Mutating a nanobody against a TfoX N-terminal domain

A glutamate sits on a loop just past a short helix, between a proline and a pair of aspartates. This acidic stretch marks the binding site on the target, a TfoX N-terminal domain-containing protein from a Deltaproteobacteria bacterium. The structures here are predictions, and every verdict on binding is drawn from them rather than measured.

Target sequence: MSEPSPEVIAAFETALPEDDRVEQKKMFGSPCAFVHRQMFFGTFEASIVARVGPERVLALAEQPGMQVFTLAPDKQWDDYVQMDPTTDPAMVAELATEALAWAAALPKKVKRPKKKLRRRRQKASPTG

Starting nanobody: EVQLVESGGGLVQPGGSLRLSCAASGVTGRIIGMGWFRQAPGKGREFVATHVNNRRVRRTNYADSVKGRFTISRDNAGNSVYLQMNSLRAEDTAVYYCLFVSLRPGDPPGRDAYWGQGTQVTVSS

Co-folded model of the target and the binder:
């Protein structure tokens, strides 16, 4: 696995919120940021992604350089916007802050599959 | 009122050196990022180098095309950023823009981005 380009890393790092609840870690070599174990902001290939919710993503996707995040050919994550690293740094930072607030409001626990109702964390990717 | 003044551009031969300077005034809040971007005719704006210094990150990043040849630096006050460009090539020809990013205190804190007007660098044999 290789790191994202220096441009992508620079754009991510410039926008990274200073909030103490934020945890930064690499997911398959890509820097990402989490709050309450929910990914809200990160890098993917040549892009930056922010989790701002599906209605906000649709509004943003009408702008040049913004689109719904597509992880794989048949898999879109409708609550993430995908943007170029050349996006205005103030805009990237605004979206990172918005994403932090959005993800911090999500439920802190993840329900397990229905065989038993036990409070046990699954070993899953931090991405939502 | 924020003003950014770029200087140091010009015409040089391949293999030559230039030092770009950018001085910021009127920036409120804490400067947490500074950098250089460039734009050649008919192309989009291209990342060259940044230095980020916030509570989470202290890092300098360079585009692969300039790594080892260009060095970003700043003055002690953090109001000026420099780009030392060595071993210049024809493909480095572009208008170079400085960038400052500040953290504006508030609830929540904001970030502002300030771009310079650009300085021409031409590398021609």
């Amino acid at each position: 696995m290789s790191e994202p380009s220096p441009e992508v890393i620079a754009a991510f790092e410039t926008a990274l919120p200073e909030d103490d609840r934020v945890e930064q870690k690499k997911m398959f070599g890509s820097p990402c940021a989490f709050v309450h174990r929910q990914m809200f902001f990160g890098t993917f290939e040549a892009s930056i992604v922010a989790r701002v919710g599906p209605e906000r993503v649709l509004a943003l996707a009408e702008q040049p350089g913004m689109q719904v995040f597509t992880l794989a050919p048949d898999k879109q994550w409708d609550d993430y916007v995908q943007m170029d690293p050349t996006t205005d740094p103030a805009m990237v930072a605004e979206l990172a802050t918005e994403a932090l607030a959005w993800a911090a409001a999500l439920p802190k626990k993840v329900k397990r599959p229905k065989k038993k109702l036990r409070r046990r964390r699954q070993k899953a990717s931090p991405t939502g | 009122e924020v003003q950014l003044v770029e200087s140091g551009g010009g015409l040089v031969q391949p293999g030559g050196s230039l030092r770009l300077s950018c001085a910021a005034s009127g920036v409120t809040g804490r400067i947490i990022g500074m950098g250089w971007f460039r734009q050649a005719p008919g192309k989009g704006r291209e990342f060259v180098a940044t230095h980020v210094n916030n509570r989470r990150v202290r890092r300098t990043n360079y585009a692969d095309s300039v790594k080892g040849r260009f060095t970003i630096s700043r003055d002690n006050a953090g109001n000026s950023v420099y780009l030392q460009m060595n071993s210049l090539r024809a493909e480095d020809t572009a208008v170079y823009y400085c960038l400052f990013v500040s953290l504006r205190p508030g609830d929540p804190p904001g970030r502002d981005a300030y771009w310079g007007q650009g300085t021409q660098v031409t590398v021609s044999s």

Numbering runs sequentially along each chain, not by an antibody scheme. Mutations are always in the nanobody. Each candidate is built from and compared with the current lead, initially the starting design.

1. Q: Val57 in CDR2 rests against target Glu13. What does Val57Leu do? A: Predicted affinity is essentially unchanged, and the current lead stays. Leucine meets the same glutamate, so its extra carbon seems to add nothing useful.

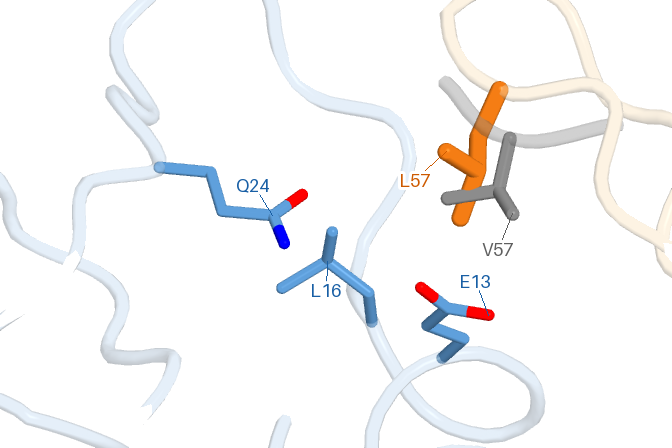
Val57Leu near target Glu13, Leu16 and Gln24, with the old side chain gray, the new one orange and target residues blue. Throughout, dashed lines are the polar contacts of just the one model drawn; the discussion ignores those that don't recur across predictions.

2. Q: CDR2's Arg59 forms a salt bridge with target Glu13. In CDR3, Leu99 contacts target Pro89, Leu103 grazes Glu18, and Arg111 hydrogen-bonds to the Thr14 and Leu16 backbone. How do Arg59Phe, Leu99Asn, Leu103Tyr and Arg111Ser fare together? A: They are predicted to weaken binding greatly and are dropped. No reliable pose emerges. Losing both arginines on an acidic surface is a plausible cause, though no mutation is isolated.

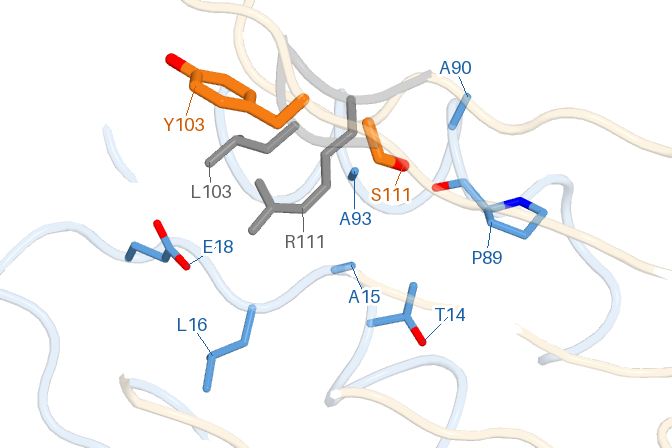
Arg111Ser and Leu103Tyr, overlaid on the earlier pose, near target Thr14, Leu16 and Glu18.

3. Q: Ile32 in CDR1 brushes target Thr14, Arg59 pairs with Glu13, and CDR3's Pro108 and Ala113 touch Thr97 and Ala90. What follows from Ile32Phe, Arg59Met, Pro108Ile and Ala113Asp? A: This candidate is expected to be a much weaker binder and is discarded. Its placement is uncertain. Methionine cannot keep the salt bridge, but the other mutations may share the blame.

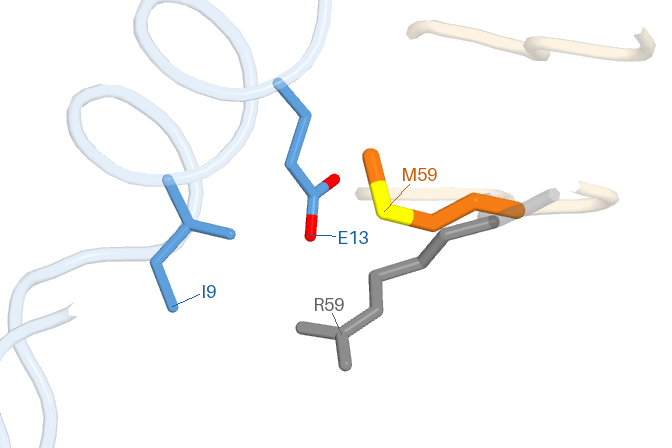
Arg59Met, overlaid on the earlier pose, beside target Ile9 and Glu13.

4. Q: Arg30 in CDR1 makes a salt bridge with target Glu18, while Arg56 in CDR2 lies along the target loop, bonding to the backbone of Asp19 and Val22. What about Arg30Met with Arg56Ile? A: Predicted affinity is far lower, so neither is kept. The complex cannot be modelled with confidence. Both replacements are uncharged and nonpolar, which probably leaves the loop short of partners.

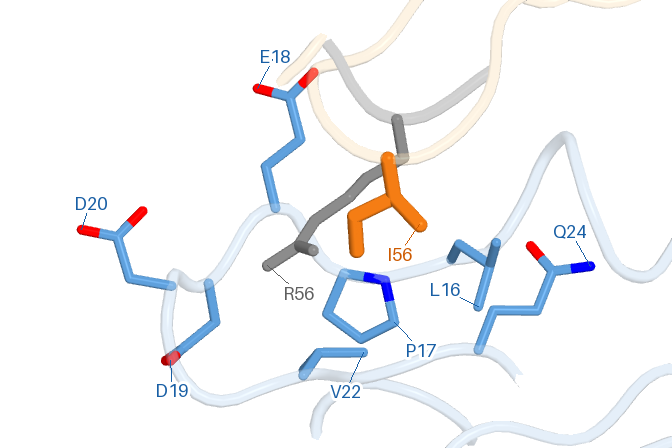
Arg56Ile beside the target stretch from Leu16 to Gln24.

5. Q: Besides its backbone bonds, Arg56 contacts target Leu16, Glu18 and Val22; Pro109 in CDR3 has no steady partner. What happens with Arg56Tyr and Pro109Asn? A: The pair is predicted to strengthen binding greatly and becomes the current lead. Tyr56 lies against target Leu16, Pro17 and Glu18 and hydrogen-bonds to the Pro17 and Asp19 backbone. Asn109 reaches target Pro17 and Thr97, bonding to the latter through its own backbone. Holding the loop with both CDRs may explain the gain, but the credit cannot be divided.

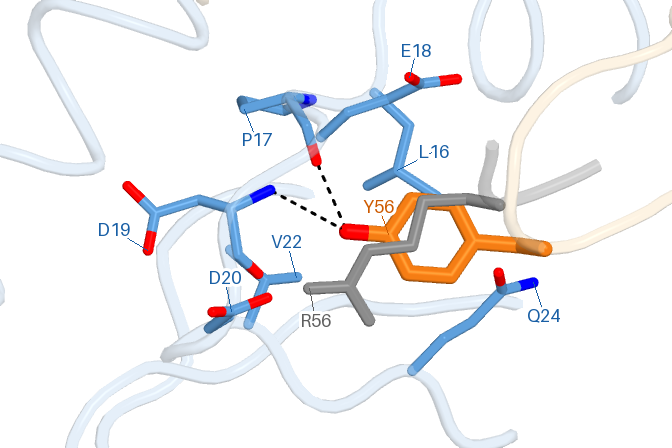
Arg56Tyr beside target Leu16, Pro17, Glu18 and Asp19.

6. Q: Val52 in CDR2 touches target Glu13, Tyr56 holds the loop, Leu99 meets Pro89, and Asn109 spans Pro17 and Thr97. Where do Val52Ala, Tyr56Arg, Leu99Thr and Asn109Ser leave the design? A: It is predicted to bind more weakly, and the current lead stands. Ala52 keeps its contact, but Thr99 loses target Pro89, and neither Arg56 nor Ser109 holds Pro17. Thinner packing on these prolines may be responsible.

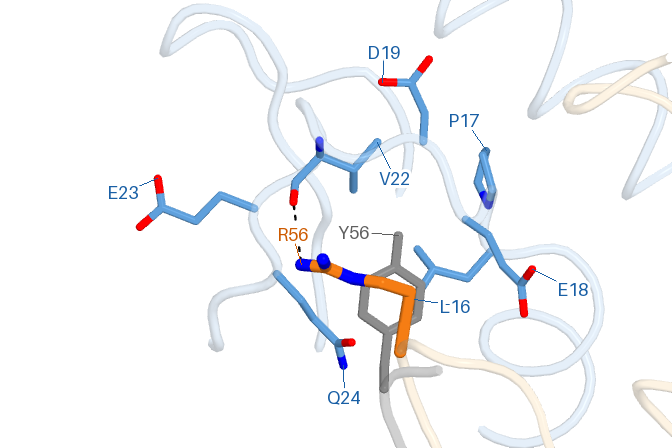
Tyr56Arg near target Leu16, Pro17, Glu18 and Val22.

7. Q: Tyr56 bonds to the backbone of target Pro17 and Asp19. What is the effect of Tyr56His alone? A: The predicted effect is neutral, and tyrosine stays. Histidine keeps those bonds and leans on target Leu16 and Val22, suggesting that either polar ring suits this spot.

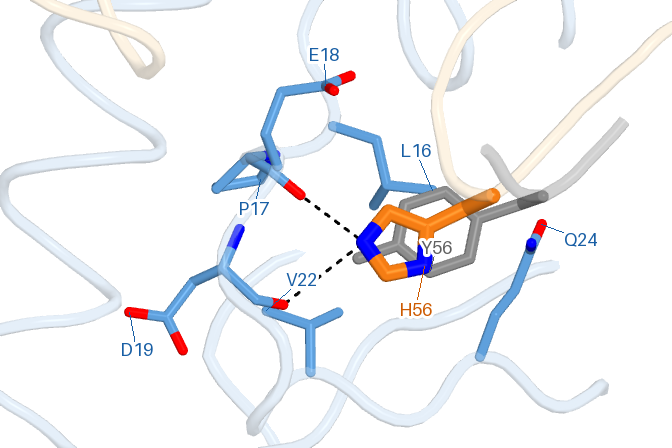
Tyr56His near target Leu16, Pro17, Asp19 and Val22.

8. Q: In the current lead, CDR2's Asn54 hydrogen-bonds to the backbone of target Glu13, and Pro108 just reaches Glu18. How do Asn54Asp and Pro108Lys perform? A: The predicted effect is strongly negative, and both are abandoned. There is no trustworthy pose to inspect. Aspartate cannot donate a hydrogen bond and brings negative charge toward target glutamates, although replacing the rigid proline could also matter.

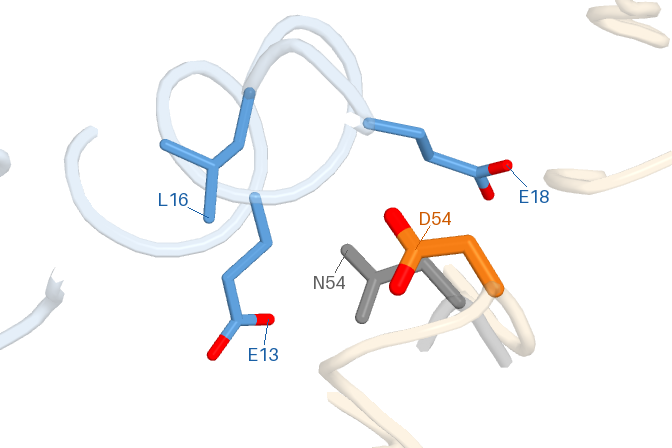
Asn54Asp near target Glu13, Leu16 and Glu18.

9. Q: CDR3's Val101 sits against target Thr14, and Arg111 contacts Ala93 while bonding to the Thr14 and Leu16 backbone. What comes of Val101Ile with Arg111Val? A: Binding is predicted to weaken sharply, so the current lead remains. The candidate finds no convincing position. Arginine can donate hydrogen bonds to carbonyls exposed at a helix end, as valine's side chain cannot, making Arg111Val the likelier, though unproven, cause.

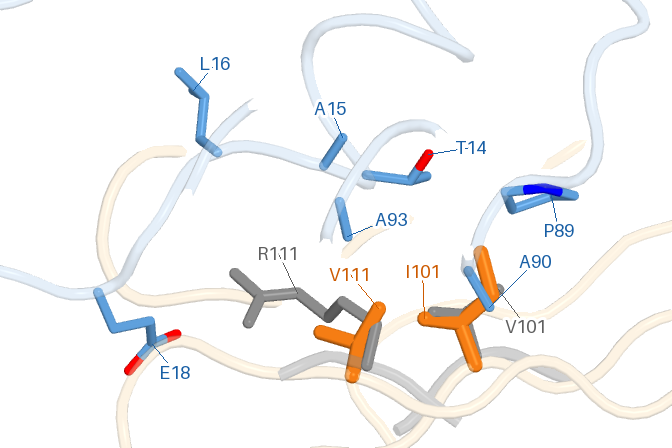
Arg111Val and Val101Ile near target Thr14, Leu16 and Ala93.

10. Q: Ile32 now rests on target Thr14, and Asn109 on Pro17 and Thr97. What do Ile32Val and Asn109Asp change? A: Predicted affinity stays about level, and neither is adopted. Val32 only skims target Thr14, while Asp109 keeps the Thr97 bond but sits near the like-charged Asp19. The contacts do not explain why these apparent drawbacks cost so little.

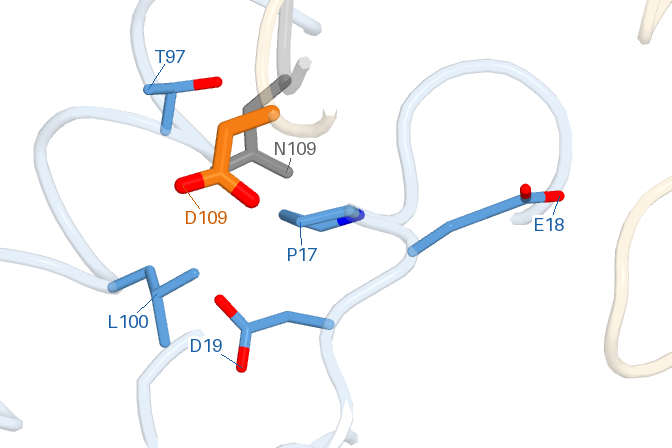
Asn109Asp near target Pro17, Asp19 and Thr97.

11. Q: Asn54 bonds to the backbone of target Glu13. How does Asn54Val fare by itself? A: The candidate is expected to be a far weaker binder and is set aside. Valine makes only glancing contact with target Glu13 and Glu18, and Ile32, Phe47 and Tyr56 lose packing too. Like aspartate earlier, it lacks a side-chain hydrogen-bond donor, which this position appears to need.

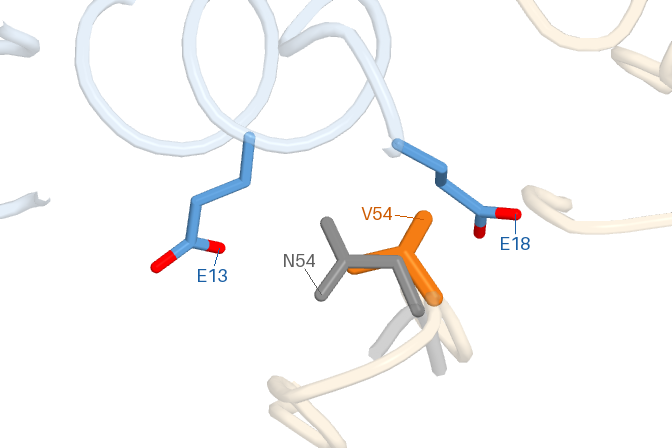
Asn54Val near target Glu13 and Glu18.

12. Q: Ala113 in CDR3 now lies against target Pro89. What does Ala113Ser bring? A: Predicted affinity is higher, making this the current lead. Serine keeps that contact and hydrogen-bonds to target Asp88, while Val101 also reaches Pro89. A hydroxyl probably gives the carboxylate a partner with little added bulk.

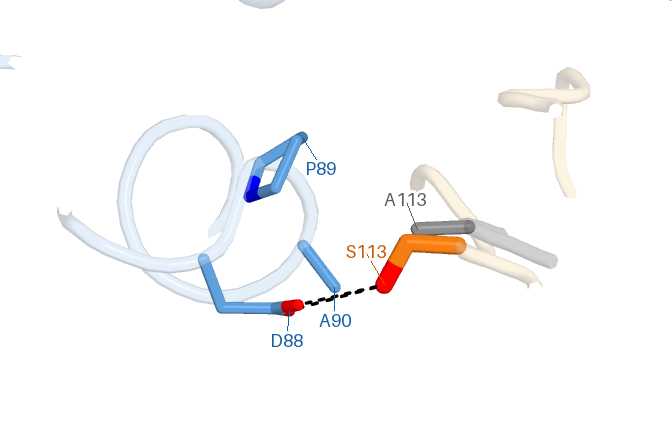
Ala113Ser beside target Asp88, Pro89 and Ala90.

13. Q: Arg58 in CDR2 has no lasting contact with the target. What does the charge reversal Arg58Asp do? A: Predicted binding hardly moves, and arginine is retained. Aspartate makes no steady contact either, so charge here is probably too remote to matter.

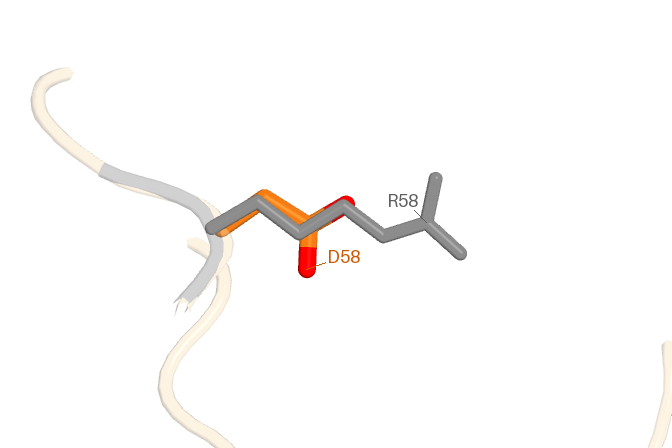
Arg58Asp, with no target residue close enough to draw.

14. Q: Val52 leans on target Glu13. What is the result of Val52His? A: The design is predicted to bind much more weakly, and valine stays. Histidine nonetheless packs against and hydrogen-bonds with target Ala10, Glu13 and Thr14. Meanwhile Ile32 loses target Thr14, Tyr56 loses Gln24 and Asn61 loses Pro6. The ring may crowd the helix and shift the nanobody, but the contacts alone do not account for so large a drop.

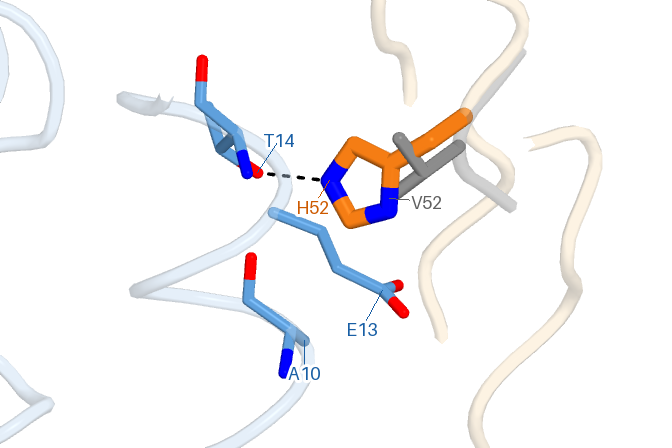
Val52His beside target Ala10, Glu13 and Thr14.

15. Q: Gly33 in CDR1 makes no consistent target contact. How does Gly33Ser compare? A: The predicted effect is positive, and this becomes the current lead. Serine nestles against target Thr14 and hydrogen-bonds to it. Filling that small space seems to outweigh a lost bond between framework Trp115 and target Asp88.

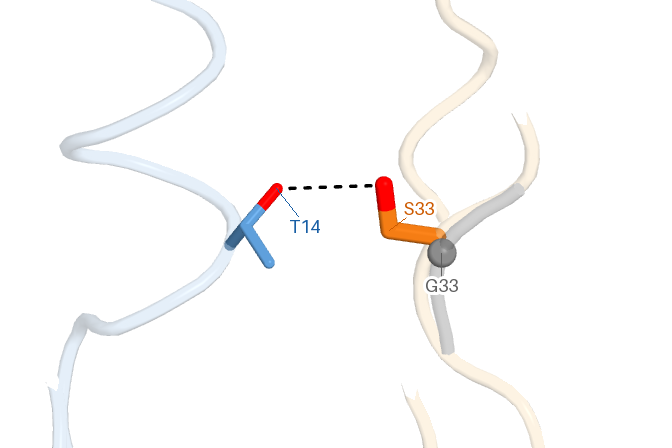
Gly33Ser beside target Thr14.

16. Q: CDR2's Arg55 contacts target Glu18, bonds to it through its own backbone, and forms a salt bridge with Asp20. In CDR3, Leu103 grazes target Glu18, while Asp107 and Gly110 have no steady partners. What do Arg55Val, Leu103Ser, Asp107Asn and Gly110Ile do together? A: They are predicted to strengthen binding and are all carried forward. Val55 keeps the Glu18 contacts without the salt bridge, and the three new CDR3 residues stay off the target. Tyr56 gains target Val22, while Asn109 releases Thr97. The contacts offer no clear explanation, though a change in CDR3 shape is possible.

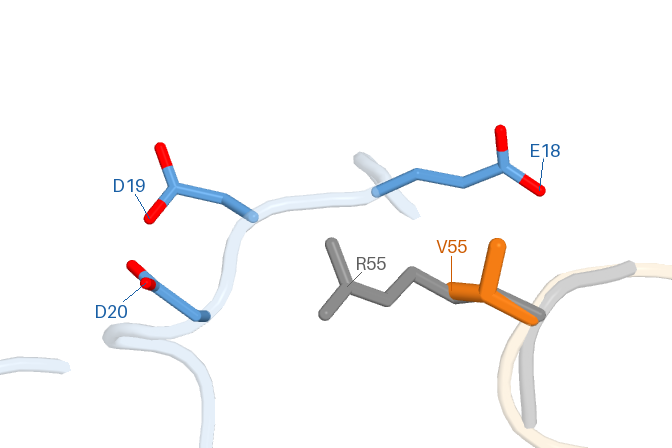
Arg55Val near target Glu18, Asp19 and Asp20.

This candidate is the best overall, with a confidently modelled interface and far higher predicted affinity than the start. It carries Gly33Ser, Arg55Val, Arg56Tyr, Leu103Ser, Asp107Asn, Pro109Asn, Gly110Ile and Ala113Ser.

Final nanobody: EVQLVESGGGLVQPGGSLRLSCAASGVTGRIISMGWFRQAPGKGREFVATHVNNVYVRRTNYADSVKGRFTISRDNAGNSVYLQMNSLRAEDTAVYYCLFVSSRPGNPNIRDSYWGQGTQVTVSS

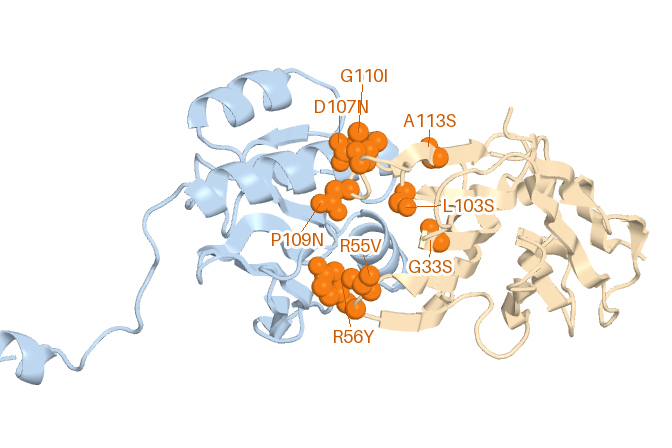
The final complex, with the target pale blue, the nanobody pale orange and side chains that differ from the start as orange spheres.

For this target, the predictions favor hydrogen-bond donors facing its exposed backbone: asparagine at nanobody position 54 and a polar ring, tyrosine or histidine, at 56. Small hydroxyls suit positions 33 and 113, opposite target Thr14 and Asp88. Arg30, Arg59 and Arg111 look worth keeping for target Glu18, Glu13 and the helix end, although they are only ever replaced alongside other mutations. The same caveat applies to Asn109 against target Pro17. Framework Phe47 and Asn61 and compact valines at 52, 57 and 101 supply further packing, mostly along the first helix.

The predictions disfavor histidine's bulk at 52 and the loss of the donor at 54. They do not call for positive charge everywhere, since positions 55, 56 and 58 all manage without arginine. On this acidic site, well-placed donors and a close fit appear to count for more than added charge or extra contacts.